Researcher: A valine stands out at this site, its backbone paired with a binder strand and its side chain against a binder helix. It belongs to the target, the folate-pathway enzyme 2-amino-4-hydroxy-6-hydroxymethyldihydropteridine diphosphokinase from Gammaproteobacteria.

The target sequence is: MTAETVFAWVSLGSNHDRHFQIGRALDELAERFGKLTISAIYETQPVGIQVEKCAPFYNLVAGFYTQLSPGELNREFKKIEGDAKYILPADKSVYIRSLDLDLVTYGQVTGLVEGVELPYRQLFKHDFVLLPLAELAPEELAPGTDKTYAELWQEHAHPEQQMQRVNFTWQGRQISAASS

The starting 71-residue minibinder is: MMTDDEVFEEFRRLLDEFLATDEDDVERNPAAQRLAAFARENLPALKRIFGGEFSMGLGPGKAQIVARDRQ

Modeller: That valine is the target's Val51. Every structure and binding effect here is computed rather than measured. Each mutant is compared with the parent, the best design so far.

Researcher: What do F8L in helix 1 and R40H in helix 2 do?

Modeller: They are predicted to impair binding, so the parent stays. Leucine keeps phenylalanine's contacts with target Leu88 and Lys92, but the shorter histidine loses arginine's hydrogen bond to the target's Gln50 backbone and only grazes Val51. That loss may matter, though the binder also shifts and makes new contacts, and neither mutation is isolated.

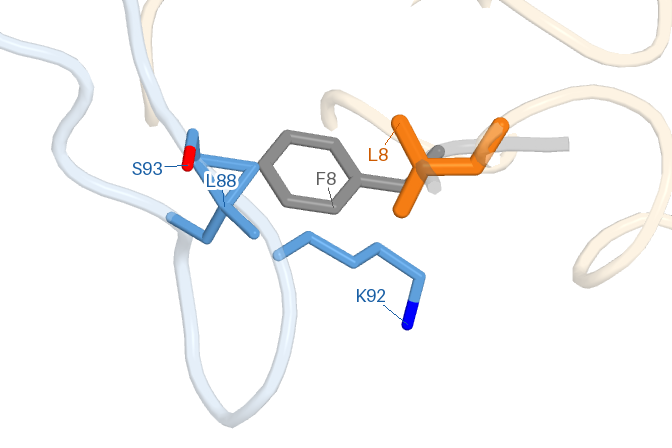
F8L near target Leu88 and Lys92, with the old side chain gray, the new one orange and target residues blue. Each close-up shows one of several predicted models, with close polar atoms joined by dashes; a bond that most other predictions lack is treated as absent in the text.

Researcher: And M56E in strand 1, with R70S near the C-terminus?

Modeller: The modelled interface deteriorates sharply. In the parent, Met56 pairs backbones with target Val51 and rests against it, while Arg70 touches target Tyr86. The mutant has no reliable placement. A charge beside valine is a plausible but unproven cause.

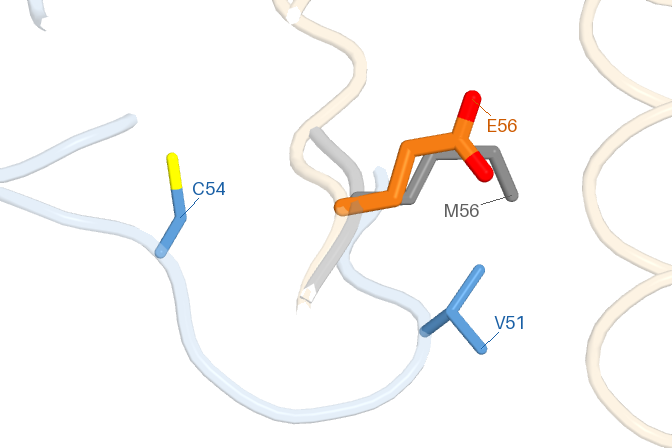
M56E beside target Val51 and Cys54.

Researcher: What about P60F, in the loop between the strands?

Modeller: Predicted binding is essentially unchanged. Phenylalanine retains proline's contacts with target Val47 and Gln122 and adds His126 and Phe128. The extra reach brings no evident benefit, so proline stays.

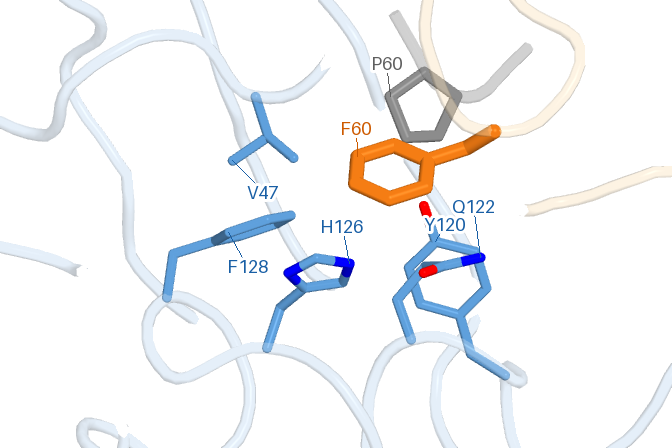
P60F among target Val47, Gln122, His126 and Phe128.

Researcher: How do K47L in helix 2 and K62H in strand 2 fare?

Modeller: This pair is predicted to impair binding. Binder Lys47 forms a salt bridge with target Glu52, and binder Lys62 with target Asp102. Both bridges vanish, although histidine still touches target Asp100. Losing positive charge opposite these acids probably hurts, but each mutation's share is unknown.

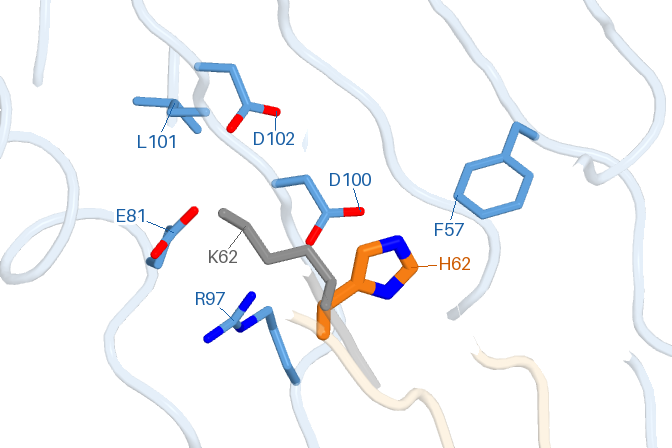
K62H near target Asp100 and Asp102.

Researcher: Take R28K in a loop and Q64F in strand 2.

Modeller: The modelled interface improves, and this mutant becomes the parent. Binder position 28 has no lasting contact either way. At 64, glutamine touches target Phe57 and hydrogen-bonds to Asp100; phenylalanine gives up that bond but lies against target Asn15, Phe57, Arg97 and Asp100. A broad ring may fill this patch better. Binder Lys62 also gains a salt bridge to target Asp100.

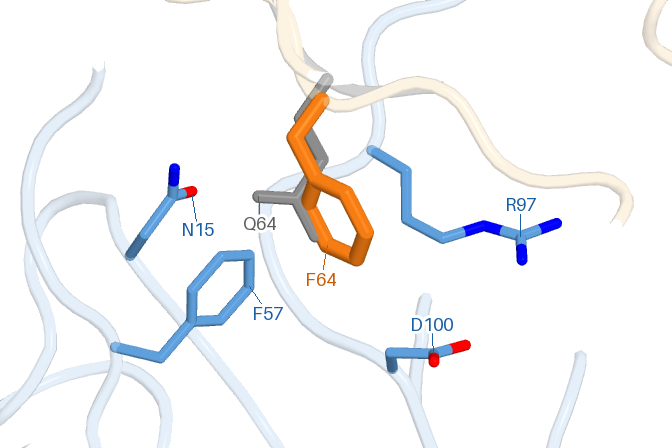
Q64F among target Asn15, Phe57, Arg97 and Asp100.

Researcher: What follows from E9M in helix 1 and A32F in helix 2?

Modeller: They are predicted to impair binding severely, leaving no trustworthy complex. The parent's Glu9 only brushes target Lys92, as its Ala32 does target Ile49. A ring may not fit in alanine's space, but such faint contacts don't settle the cause.

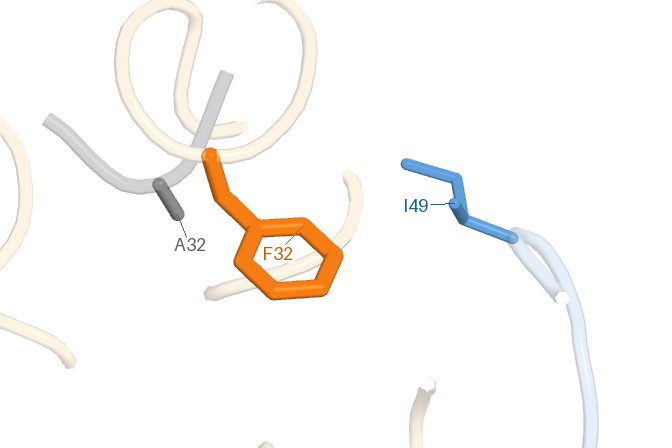
A32F beside target Ile49.

Researcher: And K62E with F64Y, both in strand 2?

Modeller: Here the modelled interface deteriorates. Binder Lys62 forms salt bridges with target Asp100 and Asp102 and a hydrogen bond with Tyr120. Glutamate instead sets a negative charge beside those acids, suggesting repulsion. Tyrosine keeps target Phe57 and hydrogen-bonds to Asp100, but loses Asn15 and Arg97, so this pair alone cannot assign blame.

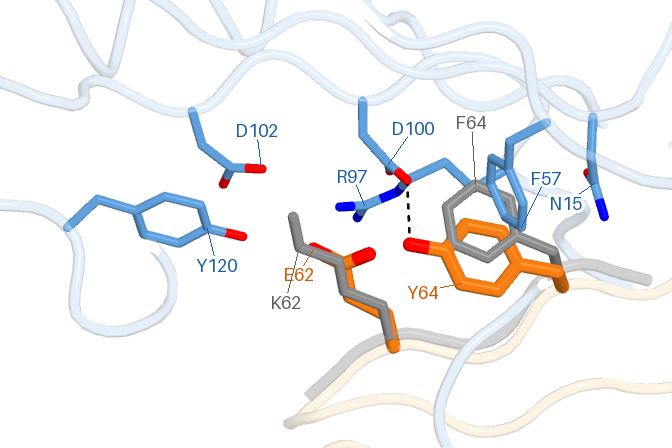
K62E and F64Y near target Phe57, Asp100, Asp102 and Tyr120.

Researcher: What of E27Y in a loop and G59T in strand 1?

Modeller: Together they are predicted to improve binding, and both carry forward. Where glutamate hardly reaches target Gly48 and Ile49, tyrosine covers both and hydrogen-bonds to the Gly48 backbone. Threonine adds a contact with target Val47 that glycine lacks. Either could help by covering this largely nonpolar stretch.

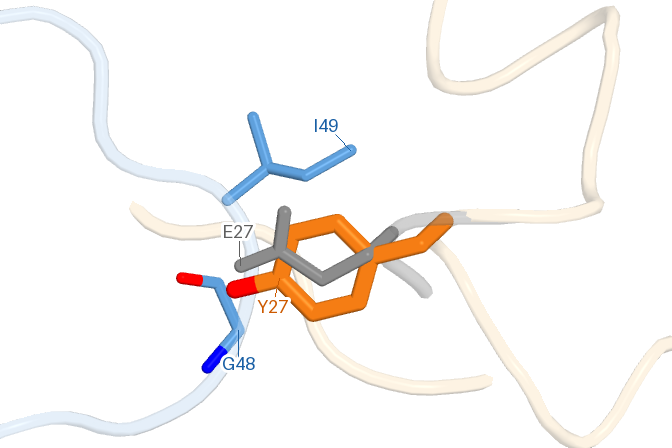
E27Y beside target Gly48 and Ile49.

Researcher: Does R70E, in the tail, matter?

Modeller: The modelled interface holds about level, and the parent stays. Arginine now only skims target Tyr86 and Ile87, and glutamate finds no stable partner, so there seems little to lose.

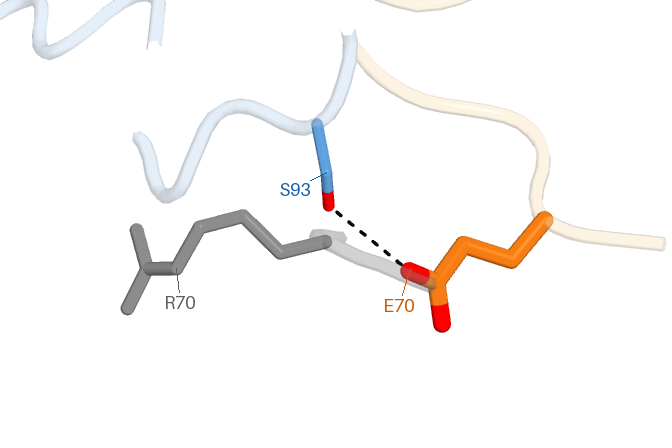
R70E near target Ser93, with the old binder laid onto the new pose.

Researcher: What happens with F8H in helix 1 and F50L in helix 2?

Modeller: Predicted binding hardly moves, and neither is kept. The parent's Phe8 touches target Leu88 and Lys92, and its Phe50 target Val94. Both replacements turn to target Tyr95, histidine through a hydrogen bond and leucine through packing, perhaps an even trade.

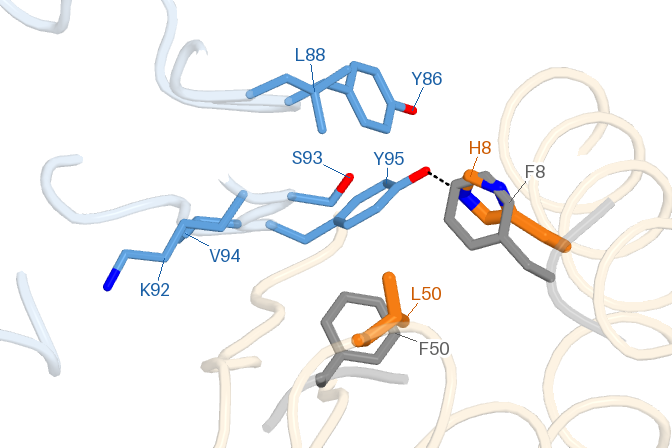
F8H and F50L near target Leu88, Lys92, Val94 and Tyr95.

Researcher: And T21S in a loop, with F64Q in strand 2?

Modeller: That combination is predicted to impair binding. Neither residue at binder position 21 steadily engages the target. Glutamine restores the hydrogen bond to target Asp100 but loses the ring's packing against Arg97 and Asp100, again suggesting that coverage is worth more here.

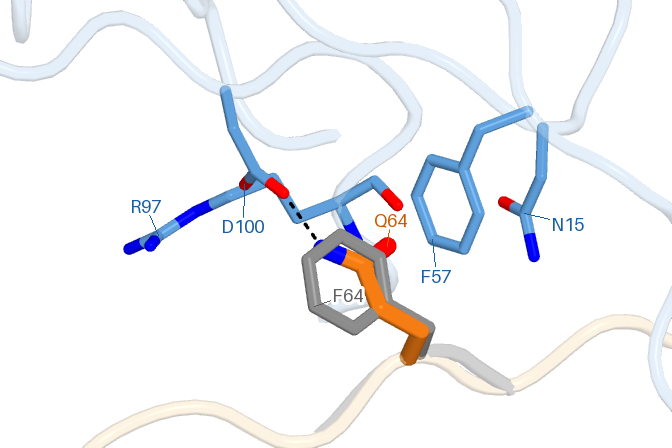
F64Q among target Phe57, Arg97 and Asp100.

Researcher: How does M56F in strand 1 do?

Modeller: The modelled interface deteriorates drastically. Methionine's backbone pairing and packing with target Val51 give way to no dependable bound arrangement. With both glutamate and phenylalanine in poor mutants, I infer that this spot needs a flexible, slender shape as well as hydrophobicity.

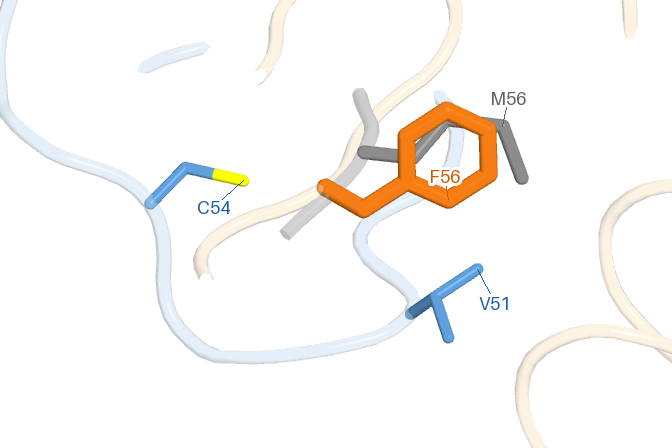
M56F beside target Val51 and Cys54.

Researcher: What about F64Y alone?

Modeller: It leaves predicted binding much the same, so phenylalanine remains. Tyrosine still lies against target Phe57 and Asp100, exchanging the Arg97 contact for a hydrogen bond to Asp100. This points to K62E as the harmful half of the earlier pair, although the parent differs.

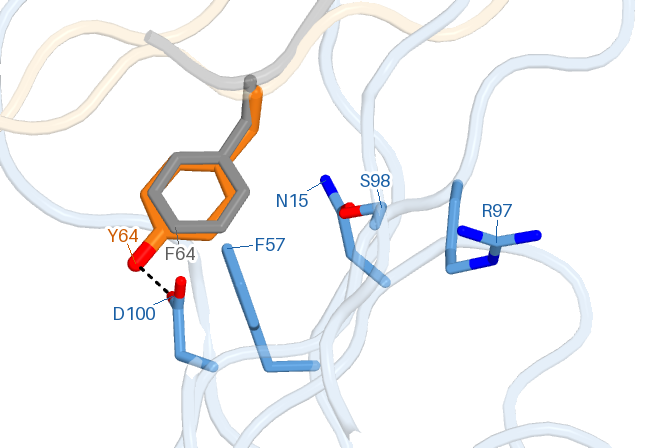
F64Y among target Phe57, Arg97 and Asp100.

Researcher: And L58D in strand 1?

Modeller: It is predicted to impair binding greatly, and the binder can no longer be placed with confidence. Leucine pairs backbones with target Ile49 and nestles against it. Aspartate could make the same backbone bond, so the likely cost is a charge replacing a hydrophobic contact.

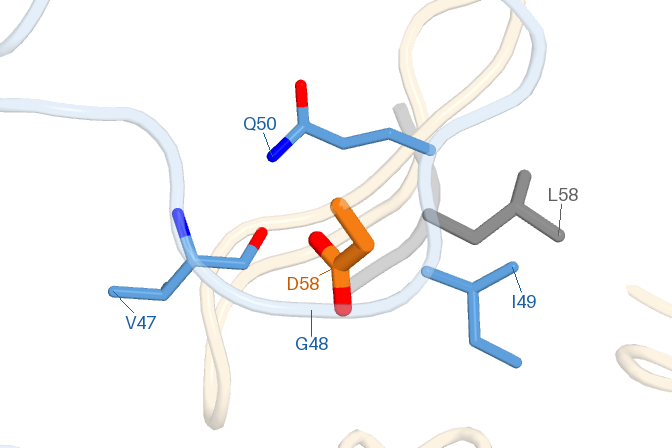
L58D near target Ile49 and Gln50, with the mutant laid onto the parent's pose.

Researcher: What does G57L do in that strand?

Modeller: The modelled interface improves, and leucine is kept. Glycine scarcely meets target Ile49 and Cys54, whereas leucine reaches target Pro46, Gly48, Cys54 and Phe57. It apparently fills a vacant nonpolar hollow, outweighing binder Thr59's lost contact with target Val47.

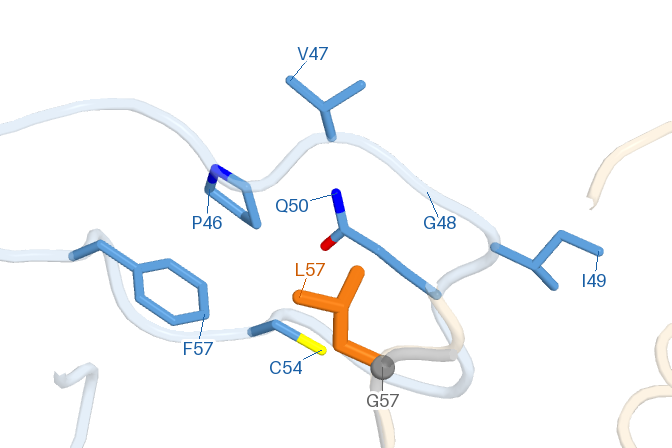
G57L among target Pro46, Gly48, Cys54 and Phe57.

Researcher: Which design is best overall?

Modeller: The one carrying E27Y, R28K, G57L, G59T and Q64F, which together are predicted to improve binding greatly over the start, with a confidently modelled interface.

Its sequence is: MMTDDEVFEEFRRLLDEFLATDEDDVYKNPAAQRLAAFARENLPALKRIFGGEFSMLLTPGKAFIVARDRQ

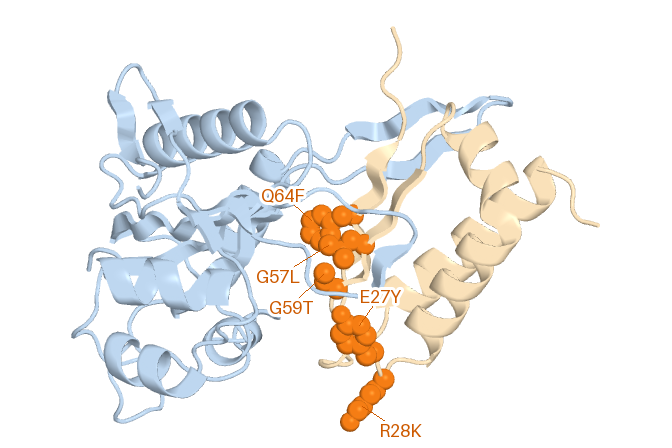
The final complex, with the target pale blue, the binder pale orange and side chains that differ from the start as orange spheres.

Researcher: So what does this target want from a binder?

Modeller: The predictions favor a strand paired with target Ile49 and Val51, carrying methionine at binder position 56 and leucines at 57 and 58. They also favor an aromatic ring at binder position 64, against target Phe57, and lysine at binder position 62, facing target Asp100 and Asp102. Binder Tyr27, Arg40 and Lys47 appear to support the strand, though that evidence comes from paired mutations. Binder positions 8, 50, 60 and 70 tolerate some change. The predictions argue against acids at binder positions 56, 58 and 62, against phenylalanine at 56, and more tentatively against bulk at 32.